# A nanobody against a MarR family regulator

The binder covered a mostly helical surface of a gammaproteobacterial MarR family DNA-binding transcriptional regulator, where a tyrosine and several aliphatic residues lay among polar and charged side chains.

Target: MEKRLFFLLNMSQHRLYKHVDQRSEKDLGVTIKQLAALYLLAKNEGCQLKAMCDGLGLNNSAVTGLTQRLEKNALIRREACSIDRRASQLYLTEKGQSKIEAAAPLLQEMNEAIQGEFSDEEITIVTRFLNHLMERF

Starting nanobody (VHH): QVKLEESGGGLVQAGRSLRLSCAASEHLDNYLAVGWFRQAPGKERESVAVIWIRRNSTSYADSVKGRFTISRDNAKKTLYLQMNSLKPEDTAVYYCAALEDLFGPYDSWGQGTQVTVSS

The two are predicted to dock like this:
């Protein structure tokens, strides 16, 4: 049985996200990162790239590439800011909103698969541990 | 976390109608989605009907489209499921649930109400 926490955290996240991305791309035509961007935008329509960087924890180059791909697929649209032409305001399209709605069953299925046969009490302990890590580091 | 309580279930003859209610302890406008789910014996729980709060749109399982209607009354903090033209295949425990965040679980569930449709 593997006991190295550094390895367990890194490899379990890697395997989970690879699986979820494969399912998301097959079923929805988007990656999990793209879904996160769409959902963040749904909560902050009209925001600029900086808000996307802050909310996603990604640098400007990564968010620029991500938003360009989302725009190419008609999931978002942008409008030049009338006050600052160097800035663009980002908006969710109807297609983007429909992707968010279609993703919810998949994400619920994945959450159930993560829990597996573990009880709600056992999962509470796990979430407490993971939140400790997020706050510590 | 919202407290949810279903009511309105029972035994009903095929072809008839039934209306389920779900009383919430708080306004449902704070959620991403609210909806009805069902679980037949030996089967996995499935989505039946969902209201997406942001644009007030609805989604239905293919098996219930045209027969079931989800609605809500914000003043009464109540979610409804109108079930028309009931079939034996609709027999299940029906749950209401609320989803706060797309990447989080449905973690606000009622205890369920039994619907049994006889031939």
């Amino acid at each position: 049985m593997e006991k190295r926490l550094f390895f367990l955290l890194n490899m379990s996240q890697h395997r989970l996200y690879k699986h979820v991305d494969q399912r998301s791309e097959k079923d929805l035509g988007v990656t999990i990162k793209q879904l996160a961007a769409l959902y963040l935008l749904a909560k902050n329509e009209g925001c600029q790239l900086k808000a996307m960087c802050d909310g996603l924890g990604l640098n400007n180059s990564a968010v620029t590439g991500l938003t360009q791909r989302l725009e190419k697929n008609a999931l978002i649209r942008r409008e030049a800011c009338s006050i600052d032409r160097r800035a663009s305001q980002l908006y969710l399209t109807e297609k983007g909103q429909s992707k968010i709605e279609a993703a919810a069953p998949l994400l619920q299925e994945m959450n159930e698969a993560i829990q597996g046969e573990f009880s709600d009490e056992e999962i509470t302990i796990v979430t407490r541990f993971l939140n400790h890590l997020m706050e510590r580091f | 976390q919202v407290k949810l309580e279903e009511s309105g279930g029972g035994l009903v003859q095929a072809g008839r109608s039934l209306r389920l209610s779900c009383a919430a302890s708080e306004h449902l406008d704070n959620y991403l989605a609210v909806g009805w789910f069902r679980q037949a014996p030996g089967k996995e729980r499935e989505s039946v009907a969902v209201i997406w709060i942001r644009r007030n749109s609805t989604s239905y399982a293919d098996s219930v489209k045209g027969r079931f209607t989800i609605s809500r009354d914000n003043a009464k903090k109540t979610l409804y499921l109108q079930m028309n033209s009931l079939k034996p295949e609709d027999t299940a425990v029906y749950y209401c649930a609320a989803l706060e965040d797309l990447f989080g679980p449905y973690d606000s569930w009622g205890q369920g109400t039994q619907v049994t449709v006889s031939s």

Numbering is sequential along each chain, without an antibody scheme. All structures and outcomes here came from computation, not binding measurements. Each mutant was compared with the parent sequence, meaning the best design up to that point.

## The flanks of CDR2 and CDR3

R55->K/L99->V was predicted to diminish binding sharply, and no reliable complex emerged. In CDR2, R55 had formed salt bridges with target E94 and E101, while L99 in CDR3 had only grazed the target. Lysine kept the charge but not arginine's broad hydrogen-bonding head, though either substitution could have been responsible.

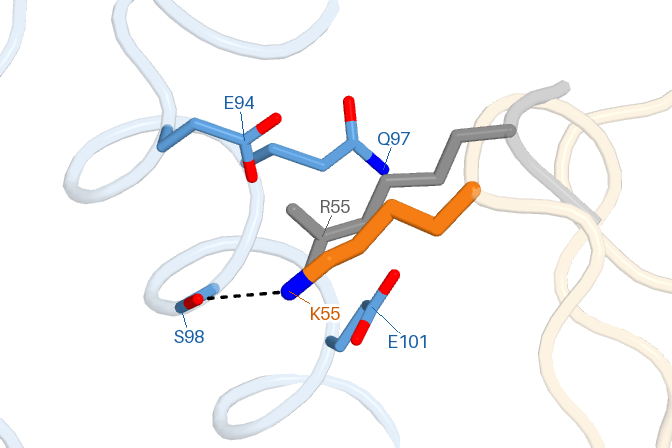
R55->K near target E94, Q97 and E101, with the old side chain gray, the new one orange and target residues blue. Only one of the repeated predictions is pictured each time, with dashes for its possible hydrogen bonds; the discussion ignores those that don't recur across predictions.

P105->Q was predicted to boost binding and became the parent sequence. This CDR3 proline had only brushed target Q108 and N111, whereas glutamine packed against N111. Binder G104 also gained a backbone hydrogen bond to N111, and binder D101 a salt bridge with target K43. Removing the proline ring may have let the loop settle closer.

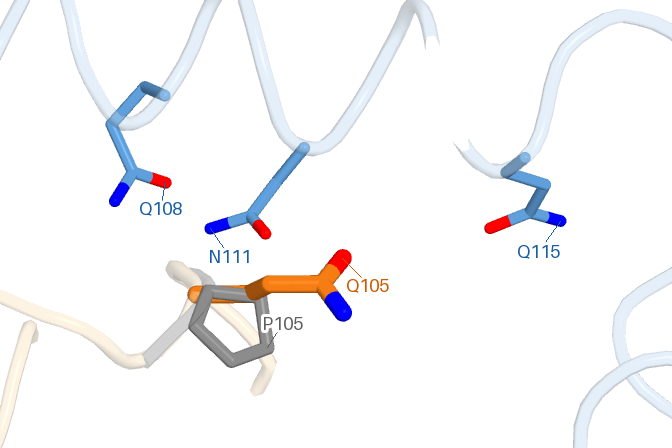
P105->Q beside target Q108, N111 and Q115.

With L32->R/G104->I, predicted binding fell steeply and the pose became uncertain. L32 in CDR1 had rested against target Y39, and G104 had made backbone hydrogen bonds to target Q108 and N111. Charge at the former or bulk at the latter could have interfered.

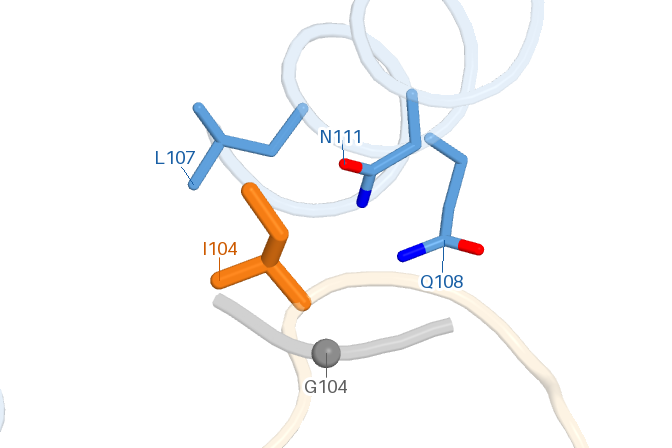
G104->I overlaid on the parent pose, with target L107, Q108 and N111.

R54->A/Q105->P was also predicted to diminish binding greatly. In CDR2, R54 had touched target A42, paired with E45 and hydrogen-bonded to Q97, while alanine held no steady contact. The restored proline still touched target N111, but the bridge from binder D101 to target K43 disappeared. The drop exceeded the earlier gain from glutamine, suggesting that losing the arginine also mattered.

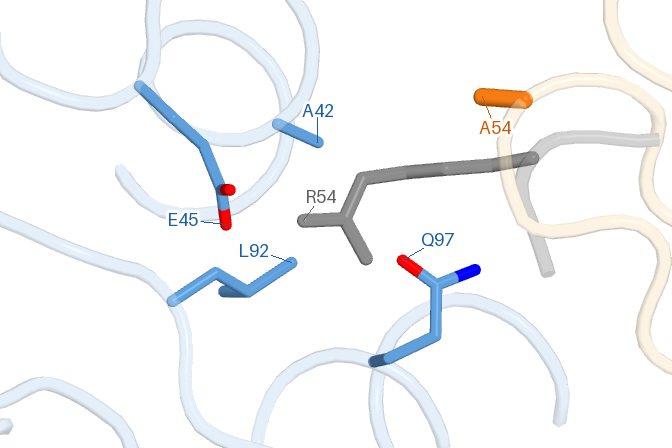
R54->A with target A42, E45, L92 and Q97.

## The CDR3 tip and the CDR2 turn

S57->T/F103->W brought a predicted boost in binding, and both substitutions were carried forward. Threonine kept serine's hydrogen bond from CDR2 to target E101. In CDR3, tryptophan retained packing against target A36, Y39 and L107, lost it with L35, and added a backbone hydrogen bond to N111. Binder R55 also picked up a salt bridge with target E45 and a hydrogen bond to the L92 backbone. The larger ring plausibly suited this hydrophobic patch, but neither substitution was tried alone.

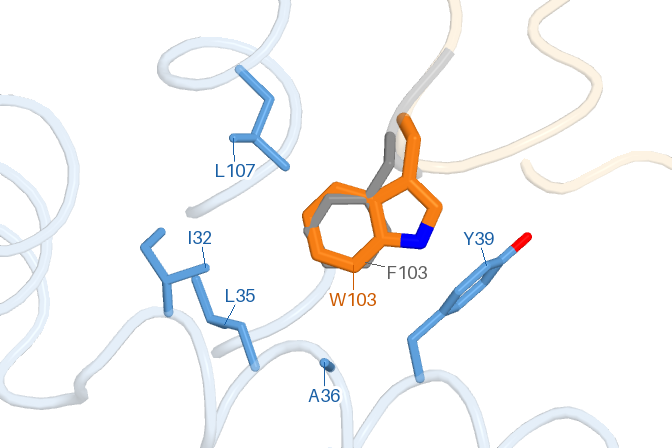
F103->W among target I32, L35, A36, Y39 and L107.

L32->V/G104->T was predicted to diminish binding severely. Valine still touched target Y39, and T104 kept the backbone hydrogen bond to target Q108 but lost the one to N111. A branched side chain may have shifted the loop, although this pair could not separate the two effects.

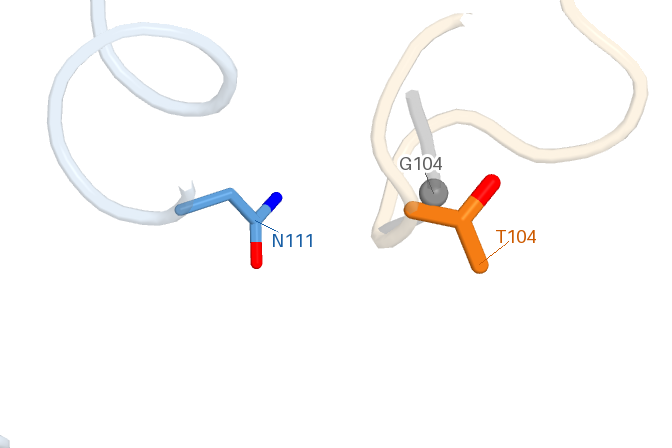
G104->T next to target N111.

On its own, G104->F caused a large predicted loss of binding. No dependable pose remained to replace the one in which glycine bonded to target Q108 and N111. Together with the isoleucine and threonine mutants, this suggested that the backbone's close approach to the helix required glycine's small size or flexibility.

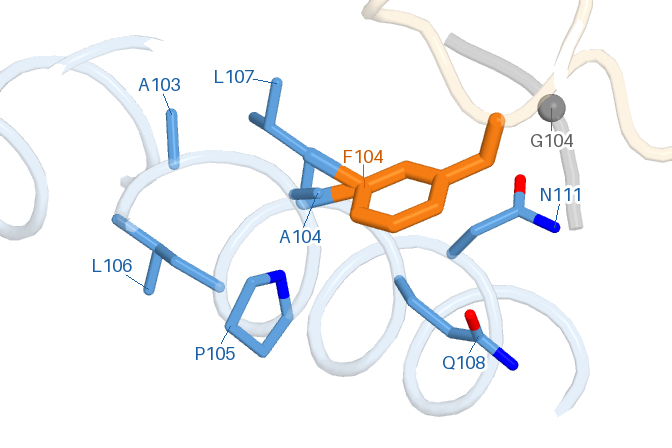
G104->F against the target stretch from A103 to Q108, plus N111.

R55->F was predicted to boost binding and gave the next parent sequence. Arginine had bridged to target E45, bonded to the L92 backbone and packed against L92 and Q97. Phenylalanine gave up the polar links but kept that packing and extended it to target A42, I100 and E101. Covering this partly nonpolar patch apparently outweighed those losses and that of a hydrogen bond from binder R54 to the target A42 backbone.

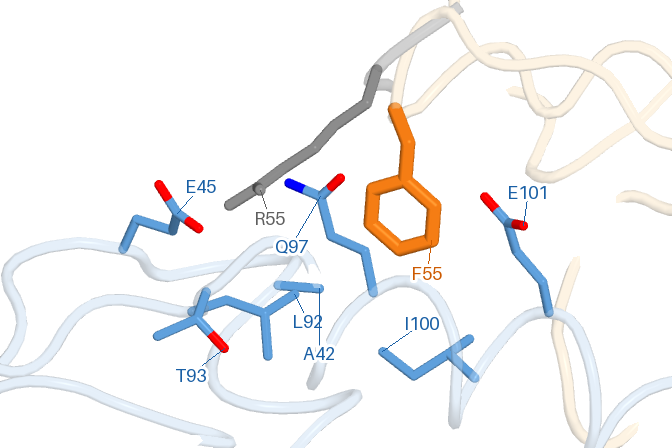
R55->F among target A42, E45, L92, Q97, I100 and E101.

## Binder W52 and the supporting loop positions

For W52->N/D101->Q, the prediction was much diminished binding, with no trustworthy placement. W52 in CDR2 had lain against target E101 and A104, and D101 in CDR3 had packed against and hydrogen-bonded to target Y39. One substitution removed a broad ring and the other lengthened and neutralized a polar partner, so the cause remained ambiguous.

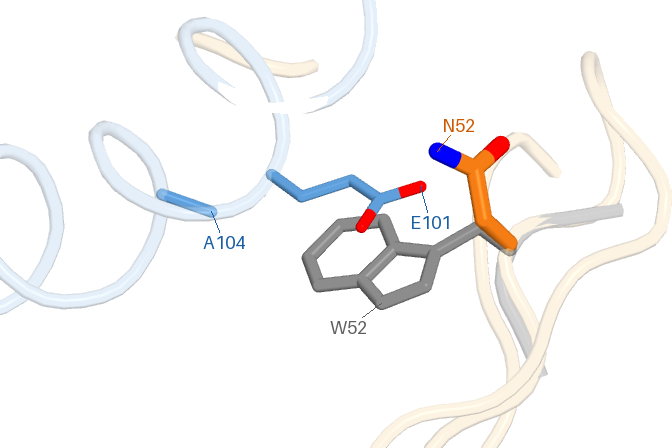
W52->N superimposed on the parent pose, near target E101 and A104.

W52->K alone was predicted to diminish binding drastically. The complex could not be modelled with confidence, even though lysine might have paired with target E101. The flat indole surface was probably worth more than a complementary charge.

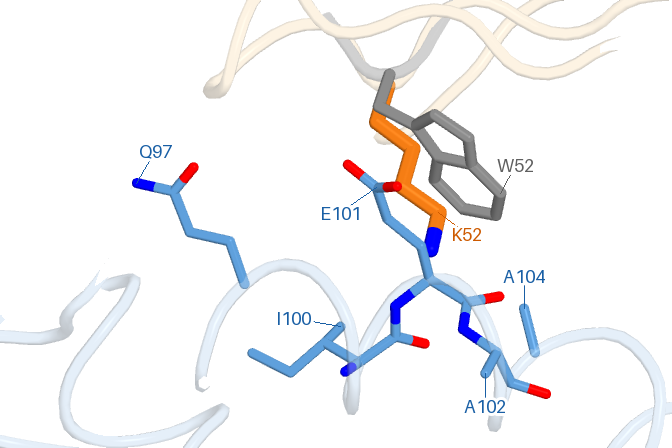
W52->K placed on the parent pose, with target Q97, I100, E101 and A104.

Tried by itself, L32->V cut predicted binding heavily and left the pose unresolved. Valine is hydrophobic too, but shorter and branched closer to the backbone, so it may have supported target Y39 less well than leucine. It could therefore have contributed to the earlier L32->V/G104->T result.

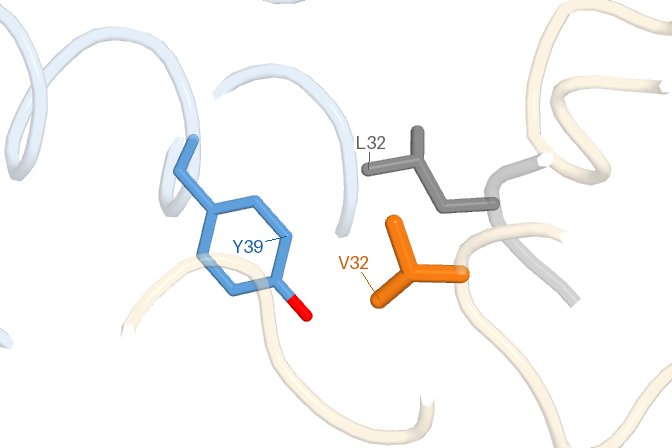
L32->V beside target Y39.

L99->H was predicted to diminish binding markedly, again without a reliable complex. Leucine had made only glancing contact with target A104 and Q108, which did not explain so large an effect. It may have helped hold CDR3 in shape.

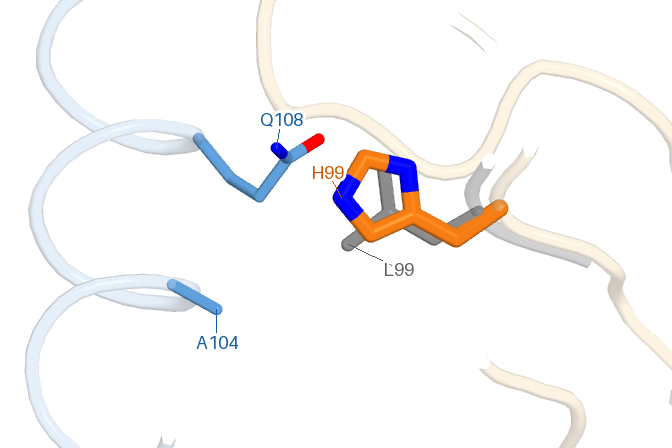
L99->H overlaid on the parent pose, near target A104 and Q108.

T57->L/Y106->W led to a steep predicted decline in binding and no credible pose. Leucine lacked the hydroxyl for a hydrogen bond to target E101, while tryptophan enlarged the CDR3 ring that had packed against target Q108. Either could have been the problem.

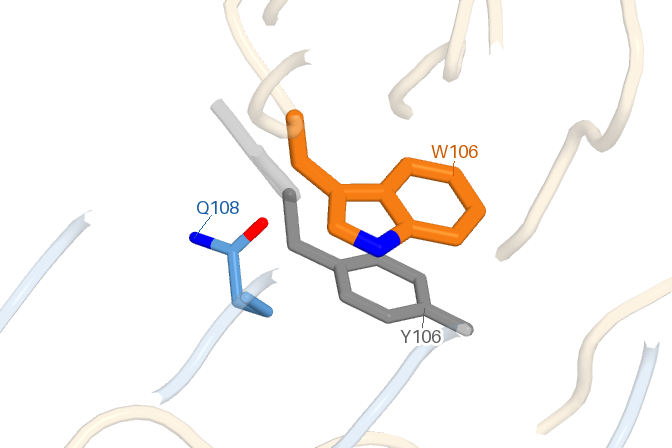
Y106->W next to target Q108.

W52->R was likewise predicted to diminish binding greatly, leaving the placement in doubt. Even arginine's planar, positive head did not stand in for tryptophan over target E101 and A104. All the replacements tried here were polar and nonaromatic, which pointed to a need for hydrophobic coverage.

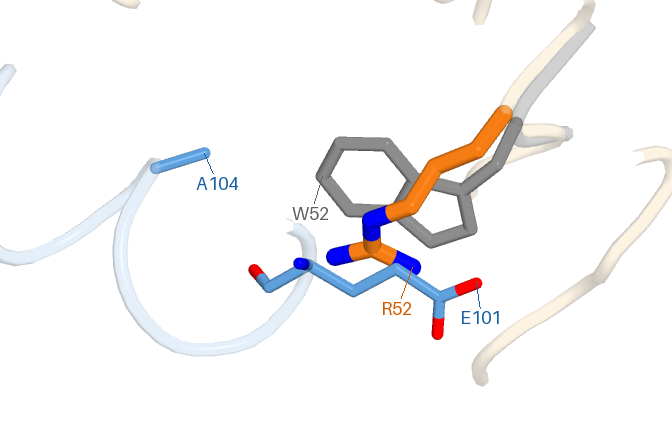
W52->R superimposed on the parent pose, with target E101 and A104.

## The rim and center of the contact surface

Q105->R left predicted binding essentially unchanged, so glutamine stayed. Arginine preserved the packing against target N111 and added a hydrogen bond to target Q115. That bond may have been too exposed to water to add much.

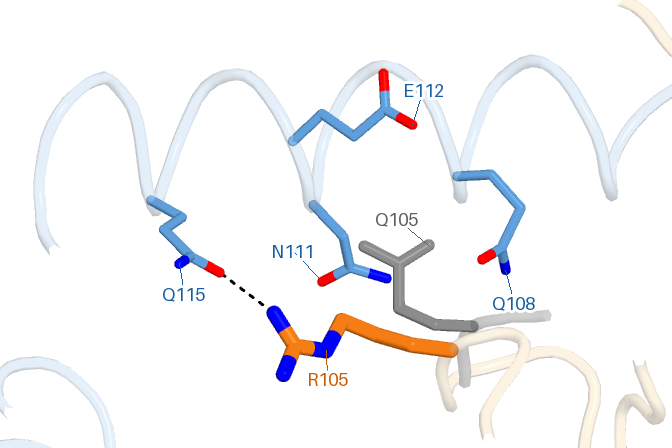
Q105->R with target Q108, N111, E112 and Q115.

F55->N was predicted to diminish binding, though less severely than the other setbacks. Asparagine touched only target Q97, giving up A42, L92, I100 and E101. Binder R54 regained its salt bridge with target E45 and hydrogen bond to Q97, but these apparently did not make up for the ring's packing.

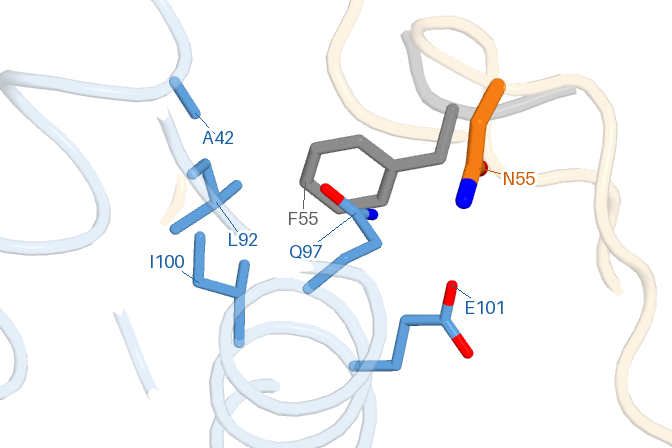
F55->N among target A42, L92, Q97, I100 and E101.

Y106->D produced a major predicted loss of binding, with no convincing complex. Tyrosine had both packed against target Q108 and made a backbone hydrogen bond to it. Aspartate could in principle keep that bond, so the lost ring or added negative charge was the likelier cause.

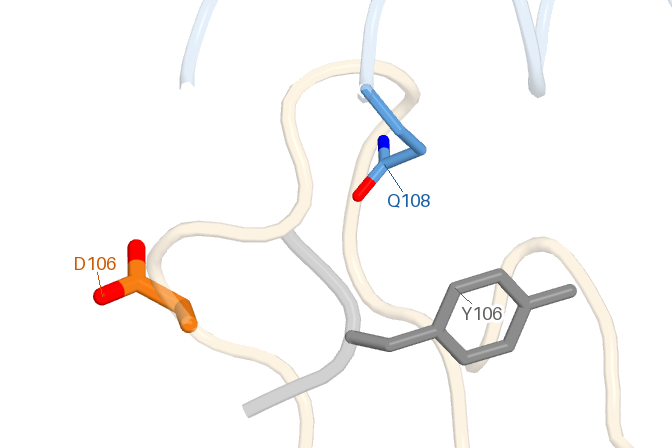
Y106->D placed on the parent pose, beside target Q108.

L102->K was predicted to diminish binding strongly, and no firm pose was found. This CDR3 leucine had nestled among target Y39, I100, A103, A104 and L107, with a backbone hydrogen bond to Y39. Burying a charge in such a nonpolar pocket was probably too costly.

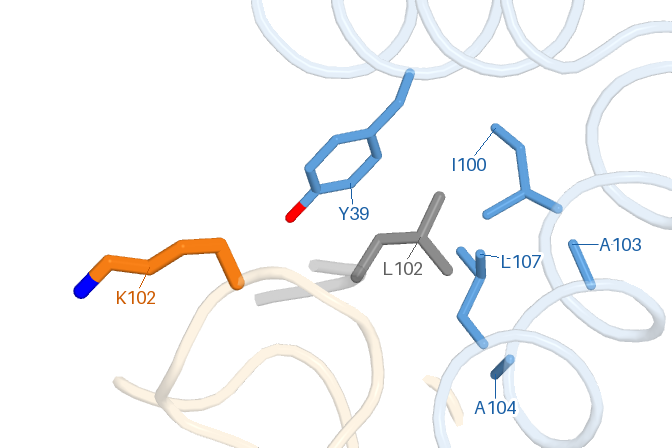
L102->K overlaid on the parent pose, among target Y39, I100, A103, A104 and L107.

## What this target wanted from a binder

The best design carried R55->F/S57->T/F103->W/P105->Q. It had a confidently modelled interface and was predicted to bind far better than the starting nanobody.

Final nanobody: QVKLEESGGGLVQAGRSLRLSCAASEHLDNYLAVGWFRQAPGKERESVAVIWIRFNTTSYADSVKGRFTISRDNAKKTLYLQMNSLKPEDTAVYYCAALEDLWGQYDSWGQGTQVTVSS

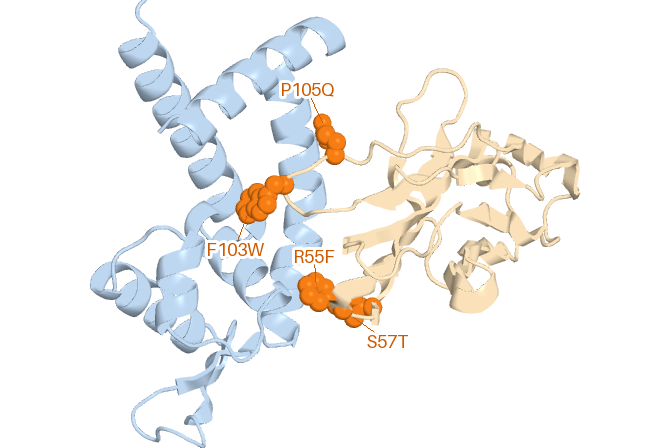
The whole final complex, with the target pale blue, the binder pale orange and side chains that differ from the start as orange spheres.

The predictions favored a hydrophobic center, with binder L102 and W103 against target Y39 and L107, and binder L32 supporting Y39. In CDR2 they favored aromatic rings: W52 over target E101 and A104, and F55 over target A42, L92 and I100. Along the target's Q108 and N111, they favored glycine at binder position 104, glutamine or arginine at 105 and tyrosine at 106, with leucine retained at 99.

Binder R54, a hydroxyl at 57 for target E101, and binder D101 for target Y39 also looked worth keeping, although they were only changed in pairs. The substitutions to avoid were those that put charge at binder positions 52, 102 or 106, added a side chain at 104, shortened L32, or traded the ring at 55 for a small polar group.